The target was the copper chaperone PCu(A)C from an Acetobacteraceae bacterium.

Target sequence: MRRFACLAATLLAASPALAQTNGLEVAHAWSRPAAAGRVGVVYLTVTDSGTPDRLTGASSPVAEKAELHQSATVNGVATMRPVDGVPVAPGAPAVLGPGGYHLMLRGLKRPLAAGQSFPLTLNFAKAGTLTTTVTVAPFSAAAAGDMNGMGAMHHR

Starting binder sequence: QPISEEERRQLEEFNAFREAEREAERYLRENPDFLKSLVRVEIDENGVKTVSMSAEEFARLIKIVARKLGRPLSPAEIEELPETLLYEFLQQ

Here is the predicted structure of the unmutated complex.
Amino acid sequence: MRRFACLAATLLAASPALAQTNGLEVAHAWSRPAAAGRVGVVYLTVTDSGTPDRLTGASSPVAEKAELHQSATVNGVATMRPVDGVPVAPGAPAVLGPGGYHLMLRGLKRPLAAGQSFPLTLNFAKAGTLTTTVTVAPFSAAAAGDMNGMGAMHHR
Amino acid sequence: QPISEEERRQLEEFNAFREAEREAERYLRENPDFLKSLVRVEIDENGVKTVSMSAEEFARLIKIVARKLGRPLSPAEIEELPETLLYEFLQQ
């Protein structure tokens, strides 16, 4: 068996590693694998310990454009629509997860492969911009499990 | 760059999904009447586009793709395929 452990395991302290501005914090930013030239999807949670705000958009160097959408399934009909923003306030996080709100990365400039990471800049109506790191989950992973094992090890 | 055995398995799962996705897209291109029964596009008075997909027609698509590939689709593939198809139609 050959094992090449070219693992650049950069573990940062939990608090300083979280993206923060004006009481806004981004946690668990993740995506599924995607092919170059196709769409990618990003899920994340924004918590707010300050004044109410809105997530209005995003950008990343890995894609031509990022858009906010909302998916839903009602009575056997799956729907998807663009949205102008996702509200966030103390006690009312903005949750972007499968089957709900998400960021669509359109025109991927490179493939997104499981285990890779890429930067994402979020735009807020009041706070301005906030940059976070997105981690690509395995295709078959449940919403949280496998990515938390890789990224959450010894997190504080 | 070398990859671990687990990374290789995960890539194979994604590549299997890409195969199913390409076959679904090919079938929809070749069968525009089926596409019309599967996907509905609505634009409201503000110009906002909503795309929807019939679960009944999607179940038919799954059977067609599985037959063409010679294998059933996995739960992850069935969960992801409608999302990627809806994205493609929303962008049109």

All structures, and all judgments of whether an edit strengthened, weakened or maintained binding, were computed rather than measured.

## Round 1: Helices 1 and 4

The binder received E13Q, F17I, E25Q and L90E, and the modelled interface deteriorated sharply. No reliable bound arrangement emerged, so the starting design remained the current lead. Originally, E13 had hydrogen-bonded to target S140, F17 had rested against target F139, E25 had paired with target R38, and L90 had met target H69, M80 and P82. The loss could not be assigned to any one edit.

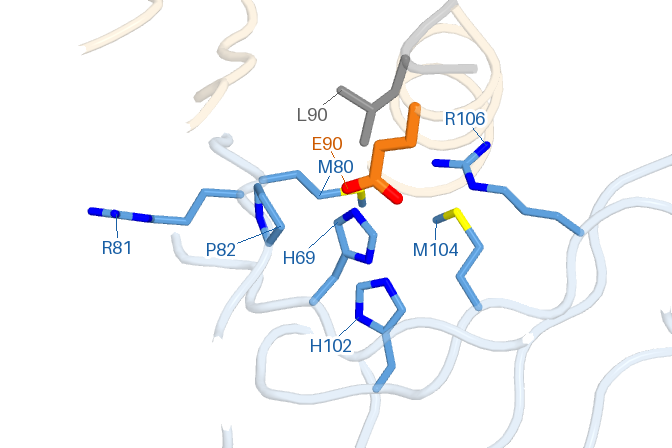
L90E near target H69, M80 and P82, with the old side chain in gray, the new one in orange and target residues in blue. Each close-up shows one of several predicted models, with close polar atoms joined by dashes; the text goes by what most predictions agree on, which may be fewer bonds.

## Round 2: Positions 14 and 49

Together, F14L and K49N were computed to be strongly unfavorable. In helix 1, F14 had spanned target loop residues P33, A34 and F139, whereas leucine reached only P33. Position 49 stayed peripheral, which suggested that losing the broad aromatic ring mattered more. Binder E79 also lost its salt bridge to target R32.

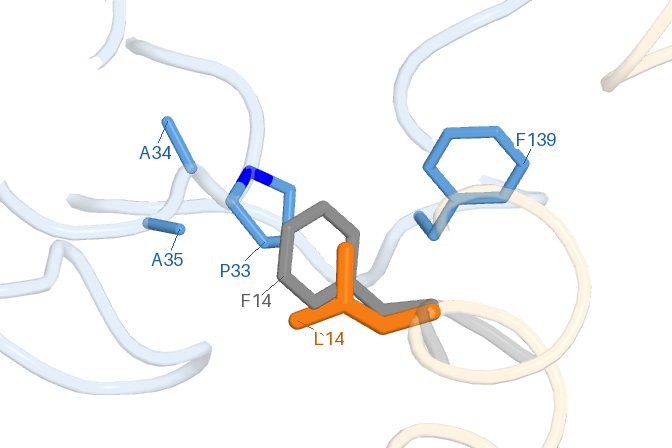
F14L beside target P33, A34, A35 and F139.

## Round 3: Positions 17 and 80

F17L with E80M left the modelled interface essentially unchanged, and neither was kept. Leucine gave up most of the contact between F17 and target F139. Methionine lost the salt bridge from E80 to target R32 but lay against both R32 and F139, so nonpolar contact may have compensated for the missing charge pair.

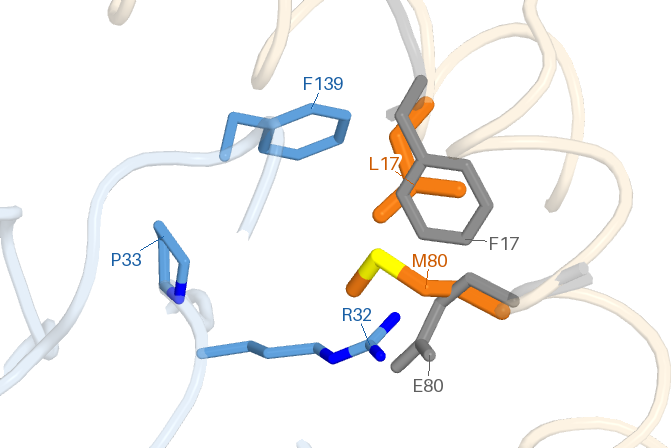
E80M and F17L with target R32, P33 and F139.

## Round 4: Positions 55 and 86

With A55L and L86K, the modelled interface improved, and this variant became the current lead. In helix 3, L55 preserved the backbone hydrogen bond to target G76 and extended to target A78. In helix 4, K86 retained the contact with target M80 but relinquished A78. The longer nonpolar reach at position 55 was a plausible source of the gain, although it was not tested alone.

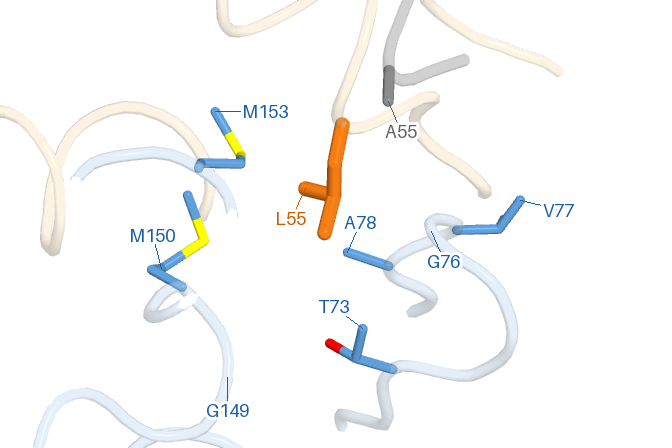
A55L near target T73, G76, V77 and A78.

## Round 5: Positions 86 and 87

The reversal K86L, combined with Y87F, was computed to be neutral and was not adopted. Either residue at position 86 touched target M80. Y87 had contacted target V39 and M104, and phenylalanine added target V41, M80 and H102, but this wider footprint brought no evident advantage.

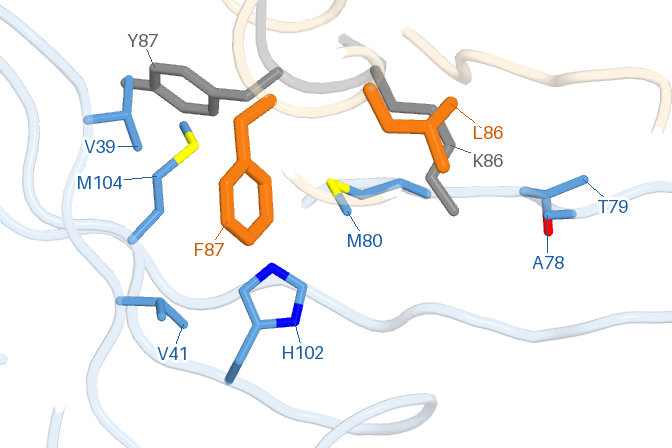
Y87F and K86L among target V39, V41, M80, H102 and M104.

## Round 6: Positions 51 and 77

After V51M and E77Y, the modelled interface deteriorated. Position 51, in strand 2, kept its backbone hydrogen bond to target M80, and position 77 still lay against target F139. Binder E80 lost contact with F139 amid other shifts, but the edited residues' own contacts did not explain the result.

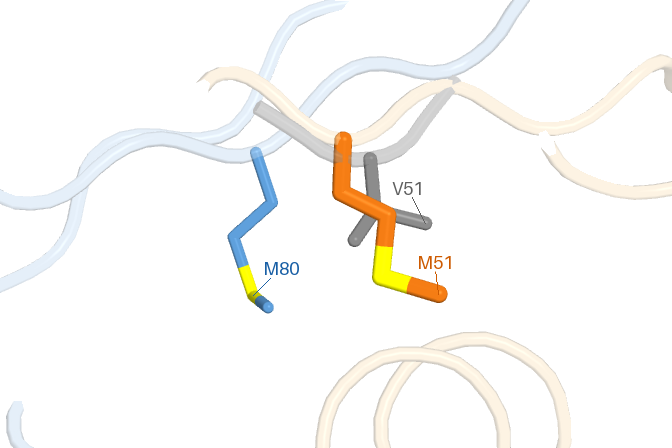
V51M next to target M80.

## Round 7: Positions 13 and 48

E13D and V48M made no appreciable computed difference, leaving the current lead in place. The shorter aspartate still hydrogen-bonded to target S140, and methionine took over the valine's contact with target P82. Both sites appeared to tolerate a change in length that conserved their chemistry.

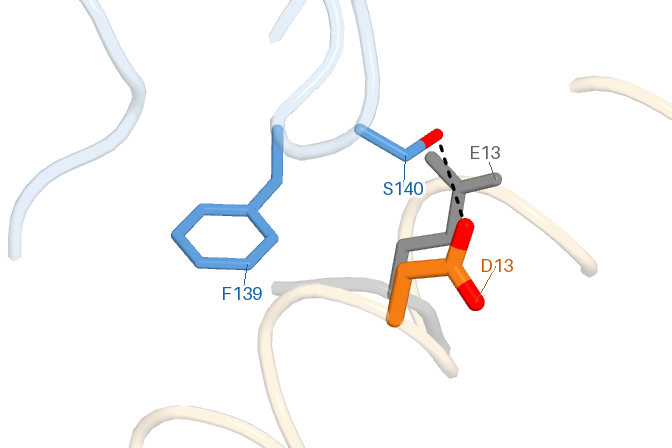
E13D alongside target F139 and S140.

## Round 8: Positions 51 and 79

The combination of V51Y and E79D was computed to be unfavorable. Tyrosine maintained the backbone bond to target M80, but D79 lost the salt bridge to target R32, probably because aspartate is one methylene shorter than glutamate. Bulk at position 51 may also have contributed, since both variants that enlarged it fared worse.

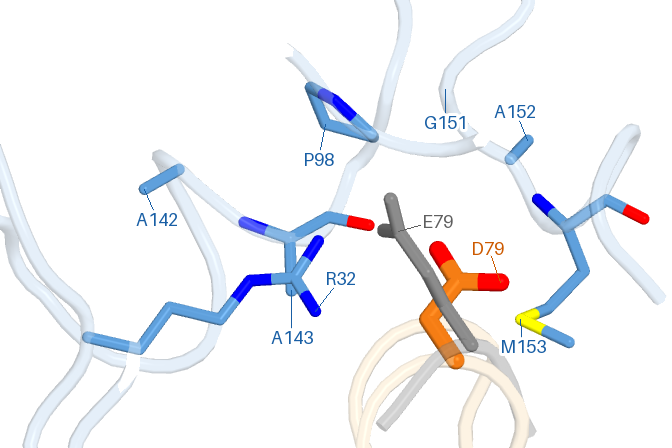
E79D near target R32 and P98.

## Round 9: Positions 48 and 90

The modelled interface held steady under V48L and L90A, which were not carried forward. L48 met target P82 as valine had, while alanine no longer reached target M80 or any other consistent partner. The leucine at position 90 therefore seemed dispensable in this background.

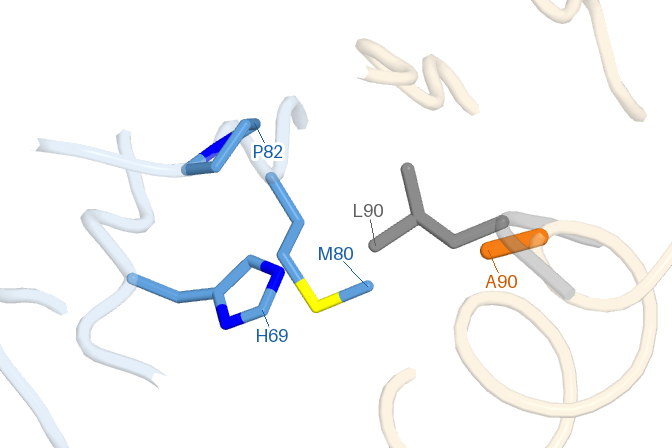
L90A with target H69, M80 and P82.

## Round 10: Positions 55 and 82

Introducing L55A and P82F into the binder caused the modelled interface to deteriorate. Alanine kept the backbone bond to target G76 but withdrew from target A78. F82 reached A78, where the binder's proline had made no lasting contact. The result agreed with round 4 in favoring leucine at position 55, though a penalty from phenylalanine could not be excluded.

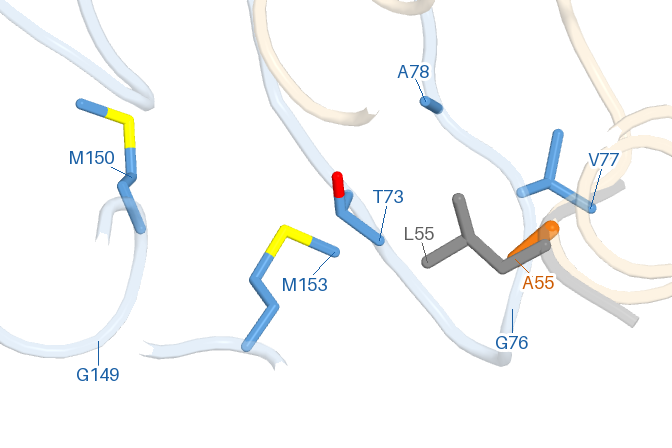
L55A beside target T73, G76, V77 and A78.

## Round 11: Positions 53 and 87

M53Q and Y87K were computed to be highly unfavorable, and the variant could not be placed on the target with confidence. M53 had formed a backbone hydrogen bond with target A78, and Y87 had covered target V39 and M104. Placing a charge against that nonpolar surface was probably costly, although glutamine may have shared responsibility.

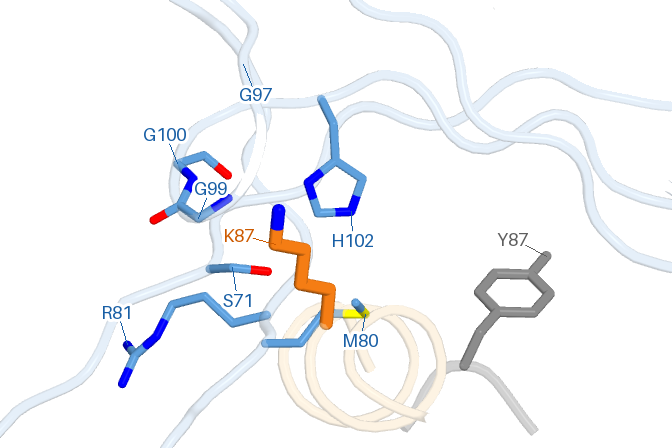
Y87K, laid onto the earlier design's pose, near target S71, M80, R81 and H102.

## Round 12: Positions 18 and 80

R18D and E80D were neutral in the calculation, and the current lead stood. R18 had touched target A35 while sitting near the like charge of target R38; aspartate instead formed a salt bridge with R38. D80 preserved the salt bridge to target R32 and the contact with target F139. Better charge matching thus gave no clear net benefit.

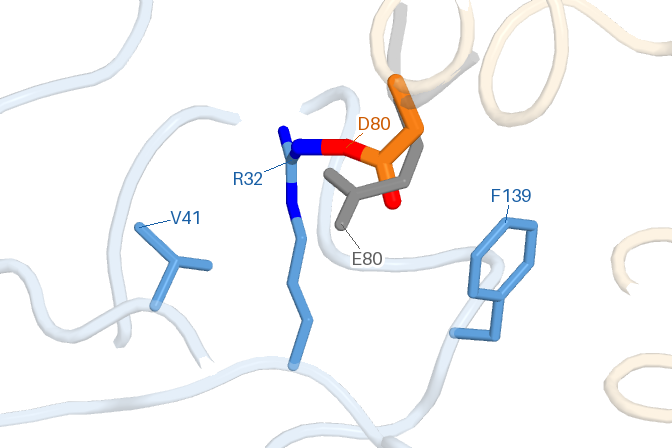
E80D with target R32, V41 and F139.

## Round 13: Strand 2 and helix 4

The binder edits M53I, A76G, P82L and E83L improved the modelled interface, and all four entered the current lead. E83 had only grazed target S71 and M80, whereas leucine settled against V41, M80, H102 and M104 on the target's strands. L82 gained target A78, I53 kept its backbone bond to that residue, and binder G76 largely lost contact with target F139. Binder K86 also acquired a hydrogen bond to target S71. Broader nonpolar coverage offered one explanation, but no edit was isolated.

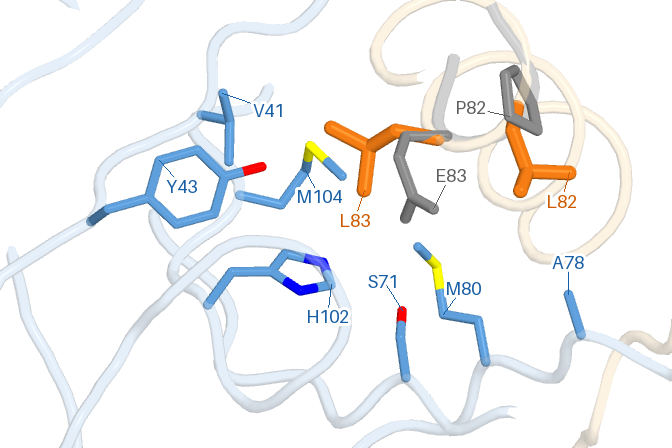
E83L and P82L among target V41, A78, M80, H102 and M104.

## Round 14: Positions 77 and 80

E77Q and E80F were computed to be favorable and were both incorporated into the current lead. Q77 stayed against target F139. F80 surrendered the salt bridge to target R32, yet still contacted R32 and F139 and now reached target V41. An aromatic ring can lie against both arginine and nonpolar groups, which may have suited this site. Its contribution could not be separated from that of Q77, or from a new hydrogen bond between binder E79 and target Y43.

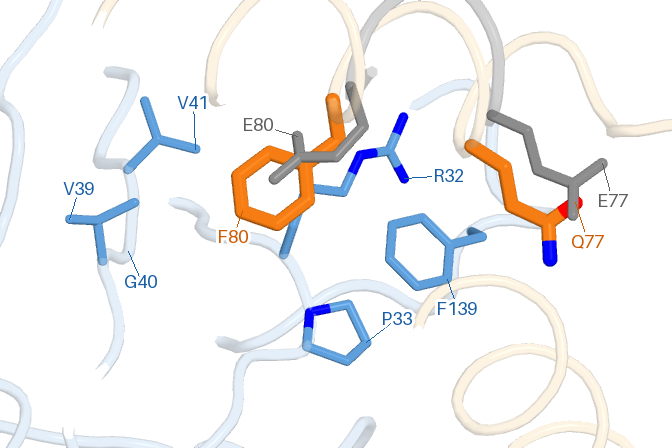
E80F and E77Q near target R32, V41 and F139.

## Round 15: Positions 74 and 90

Following S74Q and L90F, the modelled interface was about as good as before, and the edits were dropped. Q74, in a binder loop, only skimmed target F139 and S140, much as serine had skimmed F139. F90 retained target H69 and P82 but lost M80, again suggesting some latitude at position 90.

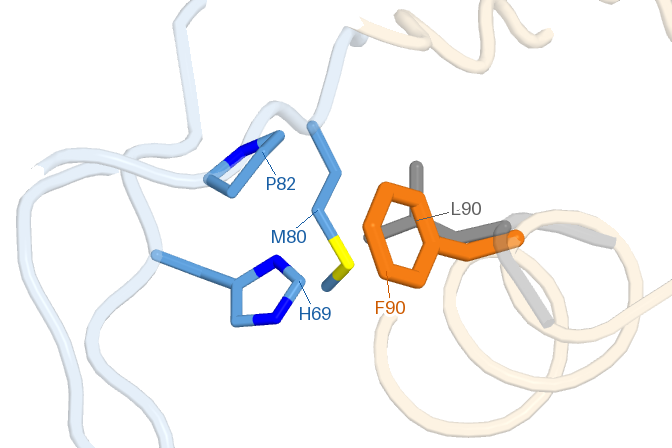
L90F beside target H69, M80 and P82.

## Round 16: Positions 18 and 82

R18Q paired with L82K had little computed effect, so the current lead was retained. Glutamine removed the positive charge near target R38 but loosened contact with target A35. Lysine made only glancing contact with target A78, implying that the closer fit of L82 was not essential.

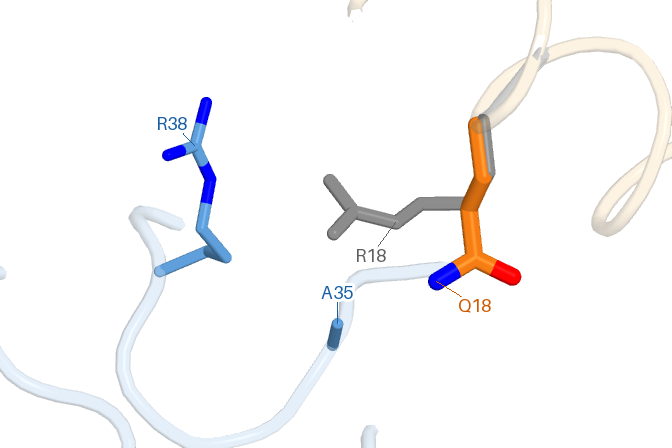
R18Q with target A35 and R38.

## Round 17: Positions 18 and 83

R18V and the reversal L83E were computed to be roughly neutral and were set aside. Valine scarcely reached target A35. Glutamate gave up target V41, H102 and M104, kept M80, and hydrogen-bonded to target S71. That polar bond may have offset the lost coverage, which cautioned against crediting round 13 to L83 alone.

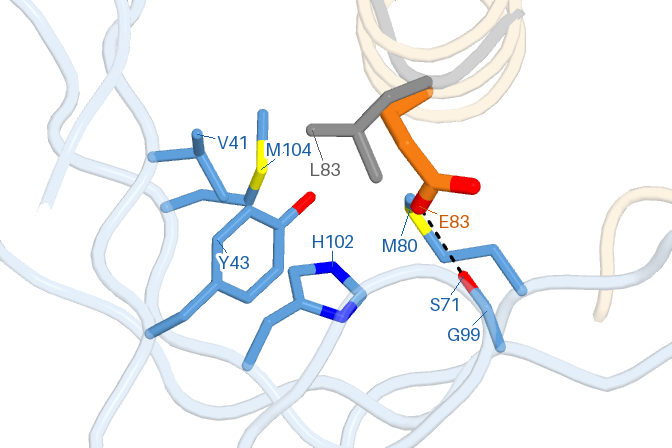
L83E among target V41, S71, M80, H102 and M104.

## Round 18: Positions 50, 53, 80 and 90

When T50Y, I53W, F80W and L90R were combined, the modelled interface deteriorated. Y50 and W53 kept their predecessors' partners, and W80 added target W30, S31 and Y43. However, R90 lost the leucine's contacts with target H69, M80 and P82, and binder V51 lost its backbone bond to target M80. The larger side chains may have disturbed the strand pairing, outweighing the added contact.

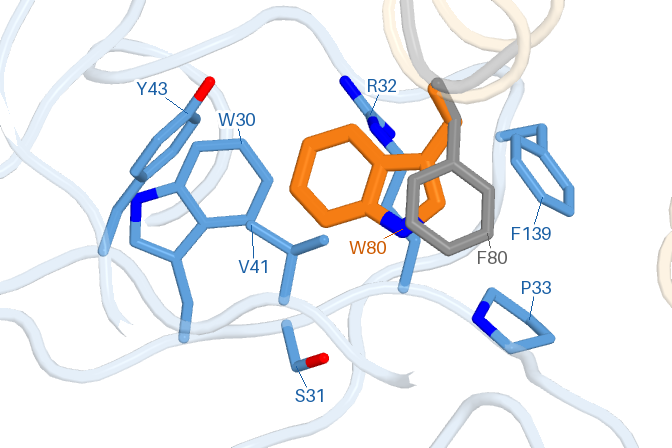
F80W near target W30, S31, R32, V41, Y43 and F139.

## The resulting design

The best design was that of round 14, which carried M53I, A55L, A76G, E77Q, E80F, P82L, E83L and L86K. Its interface was modelled with confidence and computed to be far more favorable than that of the starting design.

Final binder sequence: QPISEEERRQLEEFNAFREAEREAERYLRENPDFLKSLVRVEIDENGVKTVSISLEEFARLIKIVARKLGRPLSPGQIEFLLLTLKYEFLQQ

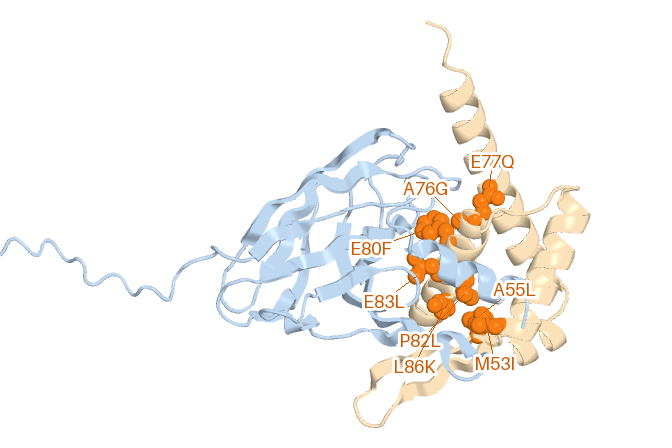
The final complex, with the target in pale blue, the binder in pale orange and side chains that differ from the start as orange spheres.

Overall, the predictions favored a binder whose strand 2 paired with target M80 and A78 through the backbone at positions 51 and 53, where valine and isoleucine served, with leucine at 55 reaching target A78. They also favored aromatic rings at position 14, against target P33 and A34; at 80, among target R32, V41 and F139; and at 87, where tyrosine or phenylalanine covered target V39 and M104. Binder glutamates 21 and 25 paired with target R38, and glutamate 79 reached target R32 or Y43. Binder positions 18, 48, 83 and 86 were more permissive.

The predictions argued against shortening binder residues 14, 55 or 79, crowding strand 2 with bulky side chains, or placing a charge at 87 or 90. Because every round combined edits, these preferences remained inferences, and extra contact alone did not reliably improve predicted binding.